# Redesigning a Minibinder Against Aldoketomutase, Step by Step

The target is aldoketomutase from *Lichenibacterium*, possibly a single domain of it.

Target sequence: MAKPVHSMIRVRDEKRSTDYYARAFGLEQAEKFDFDGFALIYLRHPSSPFELELTVNKDQAKPYDLGDGYGHLAVVVDDVDAEHARFEREGFPATAPKDFKHEGRTLARFFFATDPDGYKIEVIQKGGRFG

Starting binder sequence: GREEVLRMHRYLRNWIAEGNYSGVINYVEASIYGSSPEAARHYREFLRKFKEAVKRGASKEELLALAEELTRLLLEVLAQ

Predicted structure:
Amino acid sequence: MAKPVHSMIRVRDEKRSTDYYARAFGLEQAEKFDFDGFALIYLRHPSSPFELELTVNKDQAKPYDLGDGYGHLAVVVDDVDAEHARFEREGFPATAPKDFKHEGRTLARFFFATDPDGYKIEVIQKGGRFG
Amino acid sequence: GREEVLRMHRYLRNWIAEGNYSGVINYVEASIYGSSPEAARHYREFLRKFKEAVKRGASKEELLALAEELTRLLLEVLAQ
């Protein structure tokens, strides 16, 4: 039986990304492994064992081309409208909150955040289909 | 609303200045769901033009002009 344990993204700047995920999502640095040429950093919310793995290539000068096949990480929050208001105050890029509907039923209320490297994070109201 | 569109413009300008074109693309794509049909058409046309321009190595000035065009069109939609 397989259990998901982390998902990885490549980021240009260690401090920029770790500061962003801590401030925006409360993800704490669980561990860092420093190698020749790159580092791996694991970020975790205290309420979940799942981790976001950051790969920091030390010589990456240009922004990554994220391609057209990547989707997004999704998170749940206690109050999506309050989080969106906080994102606006903090200057974190975010789309407006919207209802996700299927066949007339509201499955979730959500917005998308965009992290410093351009990765999307879906921020979803707790208590619906997705948690 | 108007303030949200102007905020978007600032984000797009900052990402283009940084060369973070994936940030531009992902933010605009994320804006499509739930938007009006006319706004969605402007978002999709912007994405088509922006992706093509990036692929052929367009200048940041040209990329900024595309972002300015999108902003103007969205403000026009809101004014109707």
């Amino acid at each position: 039986m397989a259990k998901p344990v982390h998902s990885m993204i490549r980021v240009r700047d260690e401090k920029r990304s770790t500061d962003y995920y801590a401030r925006a999502f409360g993800l704490e640095q669980a561990e860092k492994f420093d190698f020749d040429g790159f580092a791996l950093i694991y970020l975790r919310h205290p309420s979940s064992p799942f981790e976001l793995e950051l790969t920091v290539n030390k010589d990456q000068a240009k922004p990554y081309d994220l391609g057209d096949g990547y989707g997004h990480l999704a998170v749940v929050v206690d109050d999506v409208d309050a989080e969106h208001a906080r994102f606006e105050r903090e200057g974190f890029p975010a789309t407006a909150p919207k209802d996700f509907k299927h066949e007339g039923r509201t499955l979730a209320r959500f917005f998308f955040a965009t992290d410093p490297d351009g990765y999307k994070i879906e921020v979803i109201q707790k208590g619906g289909r997705f948690g | 609303g108007r303030e949200e569109v102007l905020r978007m413009h600032r984000y797009l300008r900052n990402w283009i200045a940084e060369g973070n074109y994936s940030g531009v693309i992902n933010y605009v794509e994320a804006s499509i769901y739930g938007s009006s049909p006319e706004a969605a058409r402007h978002y999709r046309e912007f994405l088509r033009k922006f992706k093509e321009a990036v692929k052929r190595g367009a200048s940041k000035e040209e990329l900024l002009a595309l972002a300015e065009e999108l902003t103007r069109l969205l403000l026009e939609v809101l004014a109707q």

Every structure and every binding outcome below was computed from modeled complexes of target and binder; none was measured.

## 1. N26T and Y33L

Swapping in N26T and Y33L together was predicted to leave the binder a weaker binder of the target than the template, meaning the best design so far (here, the starting design). N26 sits on the binder's second helix, where its side chain hydrogen-bonded to the backbone of the target's G118 and packed against K120. T26 kept that hydrogen bond and added contact with T114. Y33, in the loop after the helix, changed more: L33 still packed on the target's F100 and F110 but lost both hydrogen bonds, one from its backbone to K98 and one from its side chain to the backbone of K101. Leucine has no hydroxyl, which may be part of the cost, though the pair can't be separated. The template stayed as it was.

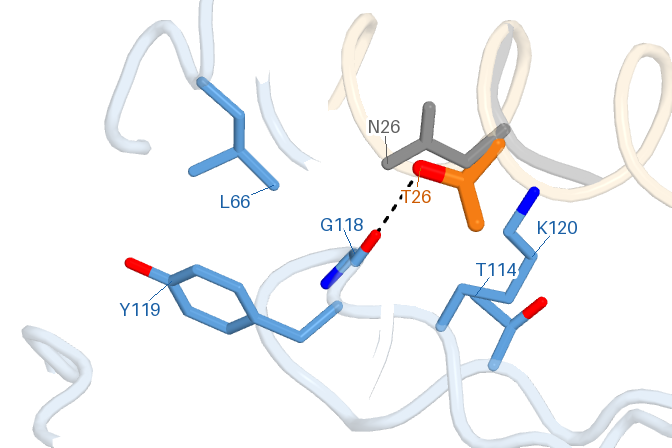
N26T beside the target's T114, G118 and K120, with the old side chain in gray, the new one in orange and the target in blue. The close-ups each come from a single predicted structure, whose polar contacts are dashed; the description keeps to bonds found in a majority of the models.

## 2. Y27A and Y33G

Following Y27A and Y33G, this binder was predicted to bind the target much more weakly. In the template, Y27 on the second helix lay against the target's P93, A94 and T95, and its side chain hydrogen-bonded to the backbone of A94. A27 kept only a slight contact with T114. G33 held on to the backbone hydrogen bond to K98 but gave up everything the tyrosine side chain had done, and the neighboring S31 lost its own backbone bond to K98. The likely reason is the loss of two large aromatic side chains at once, with no way to apportion the blame. The starting design remained the template.

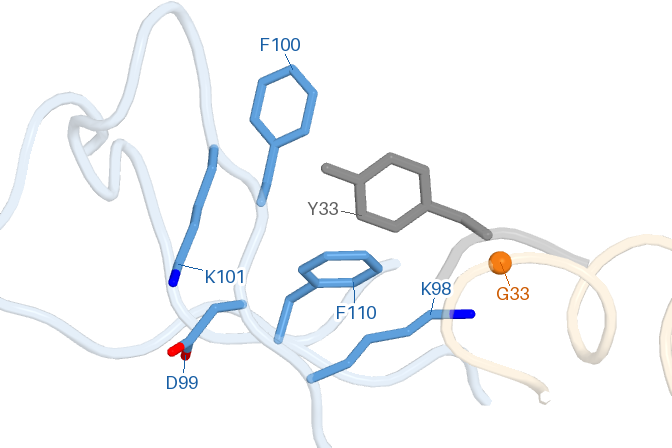
Y33G near the target's K98, F100, K101 and F110.

## 3. I32V

The I32V substitution was predicted to be neutral with respect to affinity for the target. I32 is near the end of the second helix and had no lasting contact with the target; neither did V32. Both side chains are greasy and similar in size, so a small effect is unsurprising. The mutation was not carried forward.

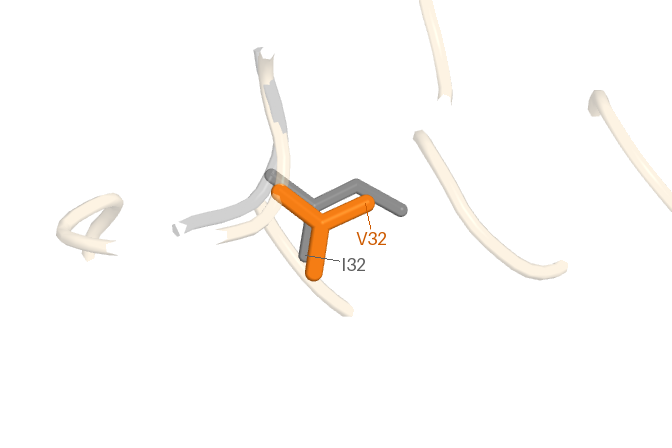
I32V, with no target residue close enough to be drawn.

## 4. E18Y

Predicted effect on affinity of E18Y: strongly detrimental. E18, on the binder's first helix, formed salt bridges with two target arginines, R12 and R16. Y18 formed neither and only grazed P63. Tyrosine carries no negative charge to offer the arginines, which probably accounts for much of the drop. The template was unchanged.

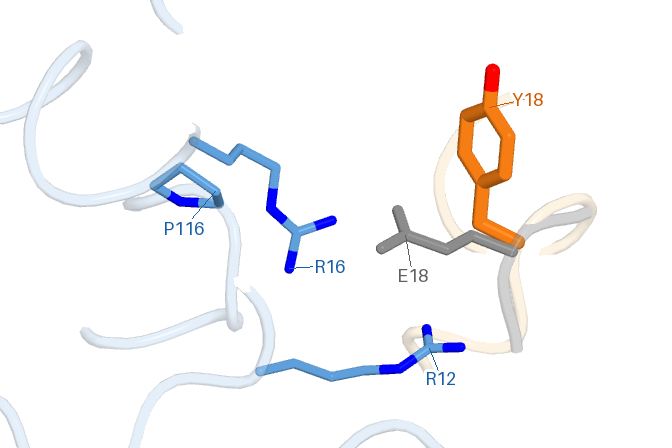
E18Y near the target's R12, R16 and P116.

## 5. E29G

Swapping in E29G was predicted to leave the binder a much weaker binder of the target. That is a large change for a second-helix residue whose only contact was a light one with the target's K120, which G29 lost. The visible damage was nearby: the backbone hydrogen bonds from S31 and Y33 to K98 disappeared, as did the bond from Y33's side chain to the backbone of K101. Those losses fit the outcome, but the contacts don't show why this mutation caused them. The template stood.

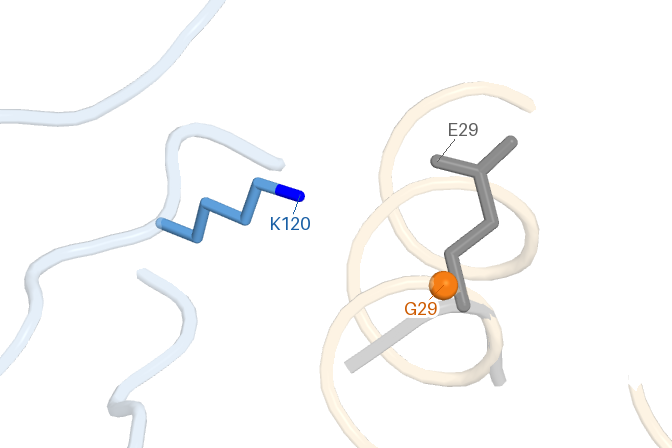
E29G near the target's K120.

## 6. S22N and A30G

Following S22N and A30G, this binder was predicted to bind the target about as strongly as before. Both positions are on the second helix. S22's side chain hydrogen-bonded to the backbone of the target's L66; N22 bonded to the backbone of Y64 instead, still packing on L66 and now on G118 too. A30 had packed on F112, and G30 left only faint contacts there and with T95 and K120. One polar side chain replaced another at position 22, which may have helped keep the balance. Neither mutation entered the template.

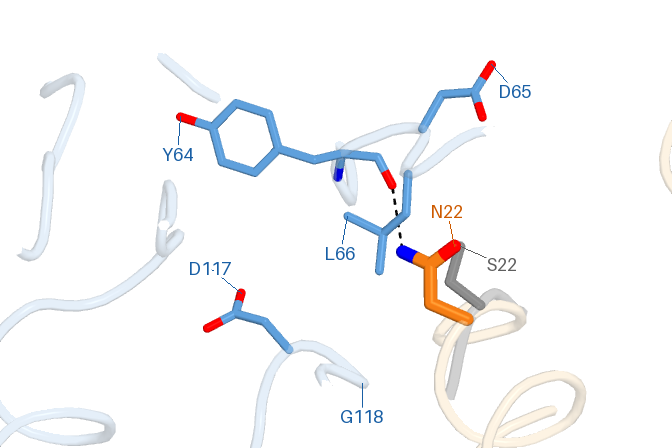
S22N near the target's Y64, L66 and G118.

## 7. S35L

The S35L substitution was predicted to be neutral with respect to affinity for the target. S35 lies in the loop beyond Y33 and had just a marginal contact with the target's K98. L35 had the same, so a bulkier, greasier side chain changed little at this edge. The template did not change.

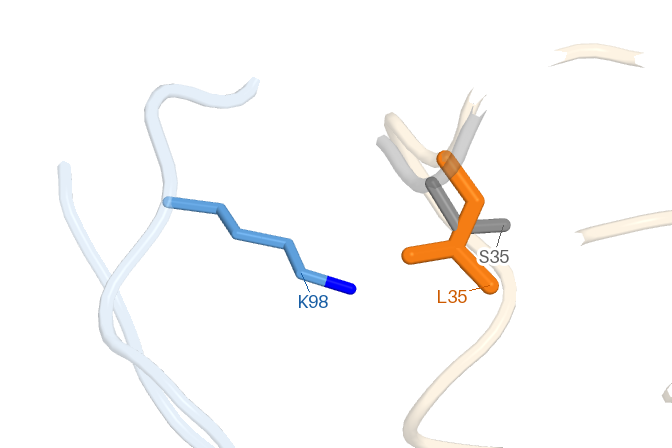
S35L near the target's K98.

## 8. A30R and I32T

Predicted effect on affinity of A30R and I32T: strongly detrimental. The model gave no placement of this binder firm enough to read contacts from, so what became of A30's packing on the target's F112 can't be said. Arginine is far larger than alanine and carries a charge, a plausible problem beside an aromatic ring, but I32T came along with it and may have contributed. The starting design was still the template.

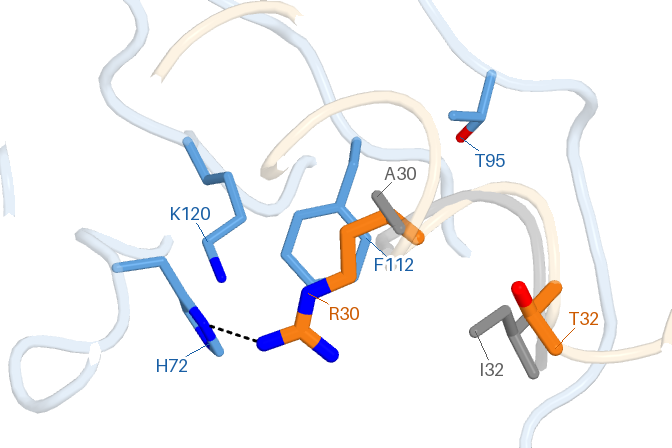
A30R and I32T near the target's T95, F112 and K120.

## 9. G23T

Swapping in G23T was predicted to leave the binder a weaker binder of the target. G23, on the second helix, just touched the target's T114 and G118. T23 gained a side-chain hydrogen bond to the backbone of G118 and packed against it. Elsewhere, N20 lost its bond to the backbone of P116, while Y33 lost its packing on F100 and its bond to the backbone of K101, picking up F112 instead. Threonine's extra bulk may have disturbed these neighbors. The template was kept.

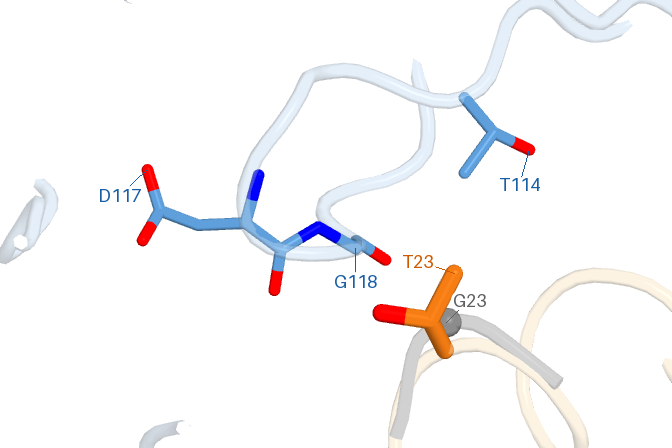
G23T near the target's T114, D117 and G118.

## 10. G23T and E29D

Following G23T and E29D, this binder was predicted to bind the target more weakly. T23 again packed on the target's G118, this time without the hydrogen bond. D29 formed a salt bridge with K120, where E29 had made only light contact. Even so, N20's bond to P116 and Y33's to K101 were lost, as in the previous step. A new pairing of opposite charges evidently did not make up the difference. The template remained the starting design.

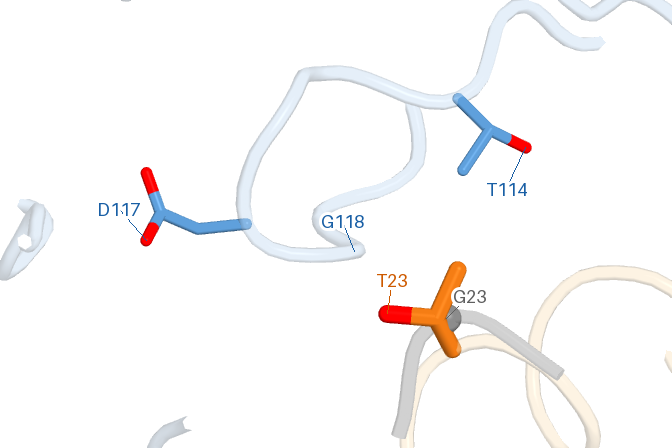
G23T, in the step that also carried E29D, near the target's T114 and G118.

## 11. S22K and S35D

The S22K and S35D substitutions were predicted to reduce affinity for the target greatly. No reliable pose emerged, so the fate of S22's hydrogen bond to L66 is unknown. S22K put a long, positively charged side chain where a small polar one had packed on the target's L66, and S35D put a negative charge near K98. The size of lysine is a reasonable suspect, but the two mutations were never separated. The template went unchanged into the next step.

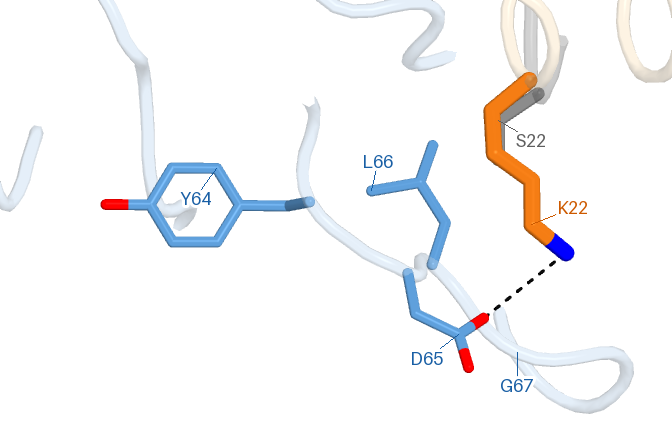
S22K near the target's Y64, D65, L66 and G67.

## 12. G23A

Predicted effect on affinity of G23A: beneficial. The contacts don't explain it: A23 touched the target's T114 and G118 as lightly as G23 had. Set beside the threonine at this position, the result suggests room for one small methyl group but not for much more. G23A was carried forward, so the template now had A23.

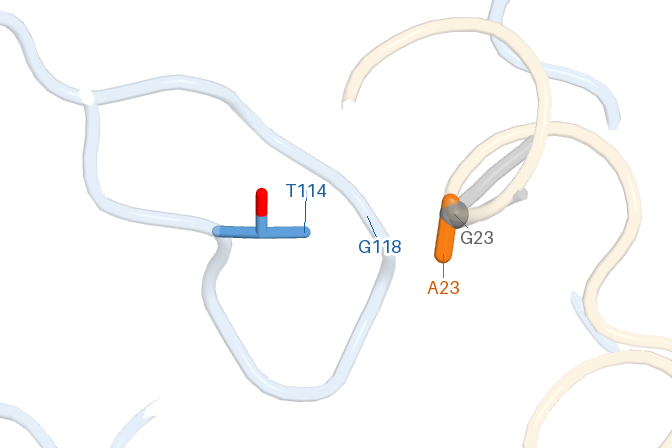
G23A near the target's T114 and G118.

## 13. S22N

Swapping in S22N on the new template was predicted to leave the binder a weaker binder of the target. N22 again exchanged the bond to the backbone of L66 for one to the backbone of Y64. This time E18 lost its salt bridges with the target's R12 and R16, and R7 on the first helix lost its packing on E88. New contacts from E4 to A96 and from Y33 to F112 did not compensate. The lost charge pairing is the likeliest cause. The same mutation had looked harmless alongside A30G, but that was on a template with G23. The template kept S22.

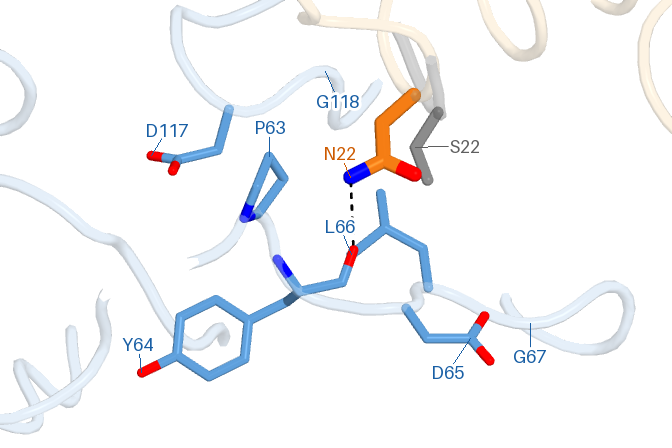
S22N, on the template with A23, near the target's Y64, L66 and G118.

## 14. N26P

Following N26P, this binder was predicted to bind the target much more weakly. P26 still packed on the target's G118 and K120, but proline's side chain is nonpolar and the hydrogen bond to the backbone of G118 was gone. E18 also lost both arginine salt bridges, and S22 moved its bond from L66 to the backbone of D117. Losing polar and charged contacts together probably explains the fall. The template still carried G23A alone.

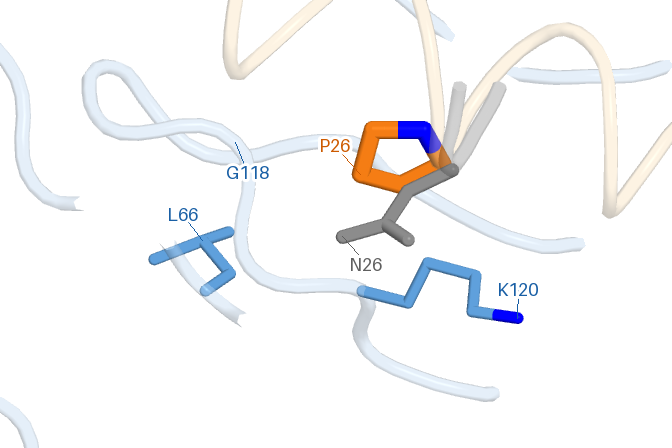
N26P near the target's L66, G118 and K120.

## 15. I25K and S31E

The I25K and S31E substitutions were predicted to enhance affinity for the target. I25, on the second helix, had no steady contact, and K25 only brushed the target's D65. E31 did more: it kept the backbone hydrogen bond to K98, added a salt bridge to the same lysine, and packed on T95. Opposite charges meeting at K98 may account for the gain, though I25K was never tested apart. Y27 also packed on P93, while E4 now sat near E88, a like charge. Both mutations joined G23A in the template.

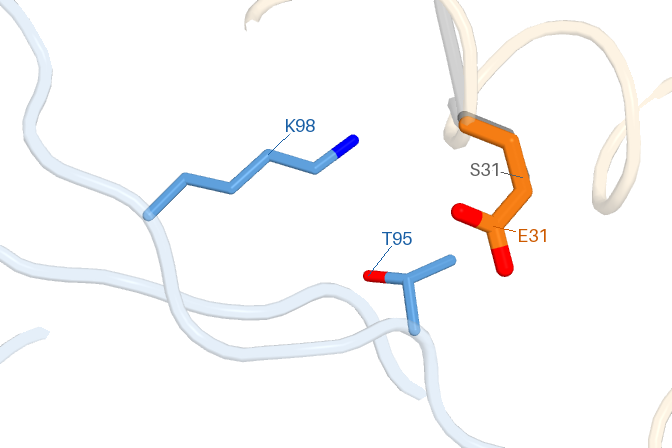
S31E near the target's T95 and K98.

## 16. E18M and A30F

Predicted effect on affinity of E18M and A30F: strongly detrimental. The model was too unsure of the complex for its contacts to be described. Methionine has no charge to pair with the target's R12 and R16, which agrees with the earlier E18Y result. Phenylalanine is much bulkier than the alanine that packed on F112, so it may share the blame. The template was untouched.

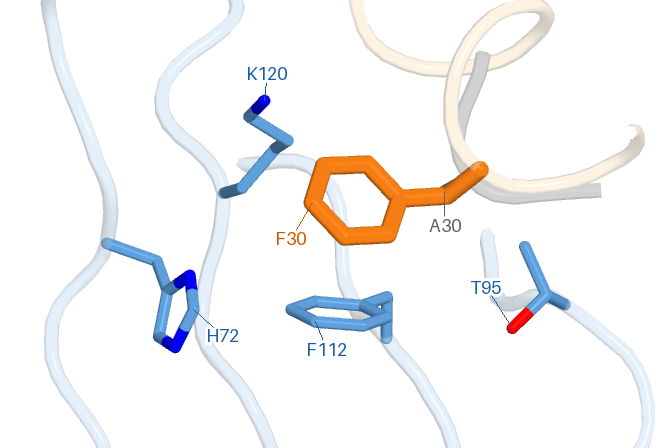
A30F near the target's T95, F112 and K120.

## 17. E4D

Swapping in E4D was predicted to leave the binder about as good a binder of the target as before. E4, on the first helix, sat near the target's E88, and D4 did the same, so the unfavorable negative pair remained. The binder's K25 and K51 gained salt bridges with D68, while Y27 lost its packing on P93. With the charge at position 4 unchanged, little difference is what one might expect. E4D was not carried forward.

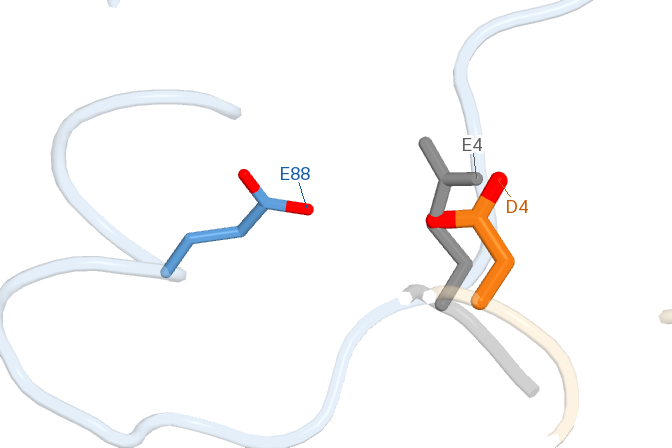
E4D near the target's E88.

The best design overall was therefore the one from step 15, carrying G23A, I25K and S31E. It was predicted to bind far more strongly than the starting design, with a confidently modeled interface.

Final binder sequence: GREEVLRMHRYLRNWIAEGNYSAVKNYVEAEIYGSSPEAARHYREFLRKFKEAVKRGASKEELLALAEELTRLLLEVLAQ

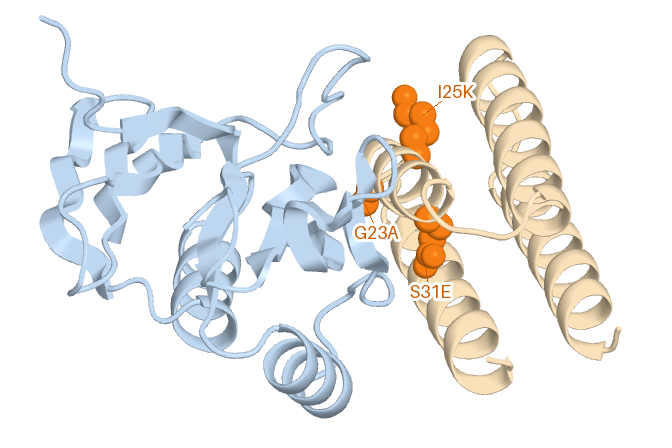
The whole final complex, with the target in pale blue, the binder in pale orange and the changed side chains as orange spheres.

## What this target wants from a binder

The predictions favor a negative charge at position 18, facing the target's R12 and R16: tyrosine there cost a great deal, and methionine did too, though alongside A30F. They also favor glutamate at 31, opposite K98, with the caveat that it arrived together with I25K.

Position 23 calls for something very small. Alanine was better than glycine, and threonine was worse despite its added contacts. Position 30 also seems to want a small side chain beside F112, since glycine was tolerated while arginine and phenylalanine appeared only in failing pairs. At 22, serine is the safest choice: asparagine gave mixed results, and lysine was tried only in a poor pair.

Tyrosines at 27 and 33 are worth keeping for their aromatic packing and side-chain hydrogen bonds, although their replacements were always tested in combination. Position 26 favors a polar side chain that can bond to the backbone of G118; asparagine is the best supported, and proline is one to avoid. Glutamate at 29 deserves care as well, because glycine there was costly despite the residue's slight contact.

Positions 4, 32 and 35 tolerated conservative or peripheral changes. The broader lesson is that a new contact is not enough: the predictions favor changes that leave the existing network intact.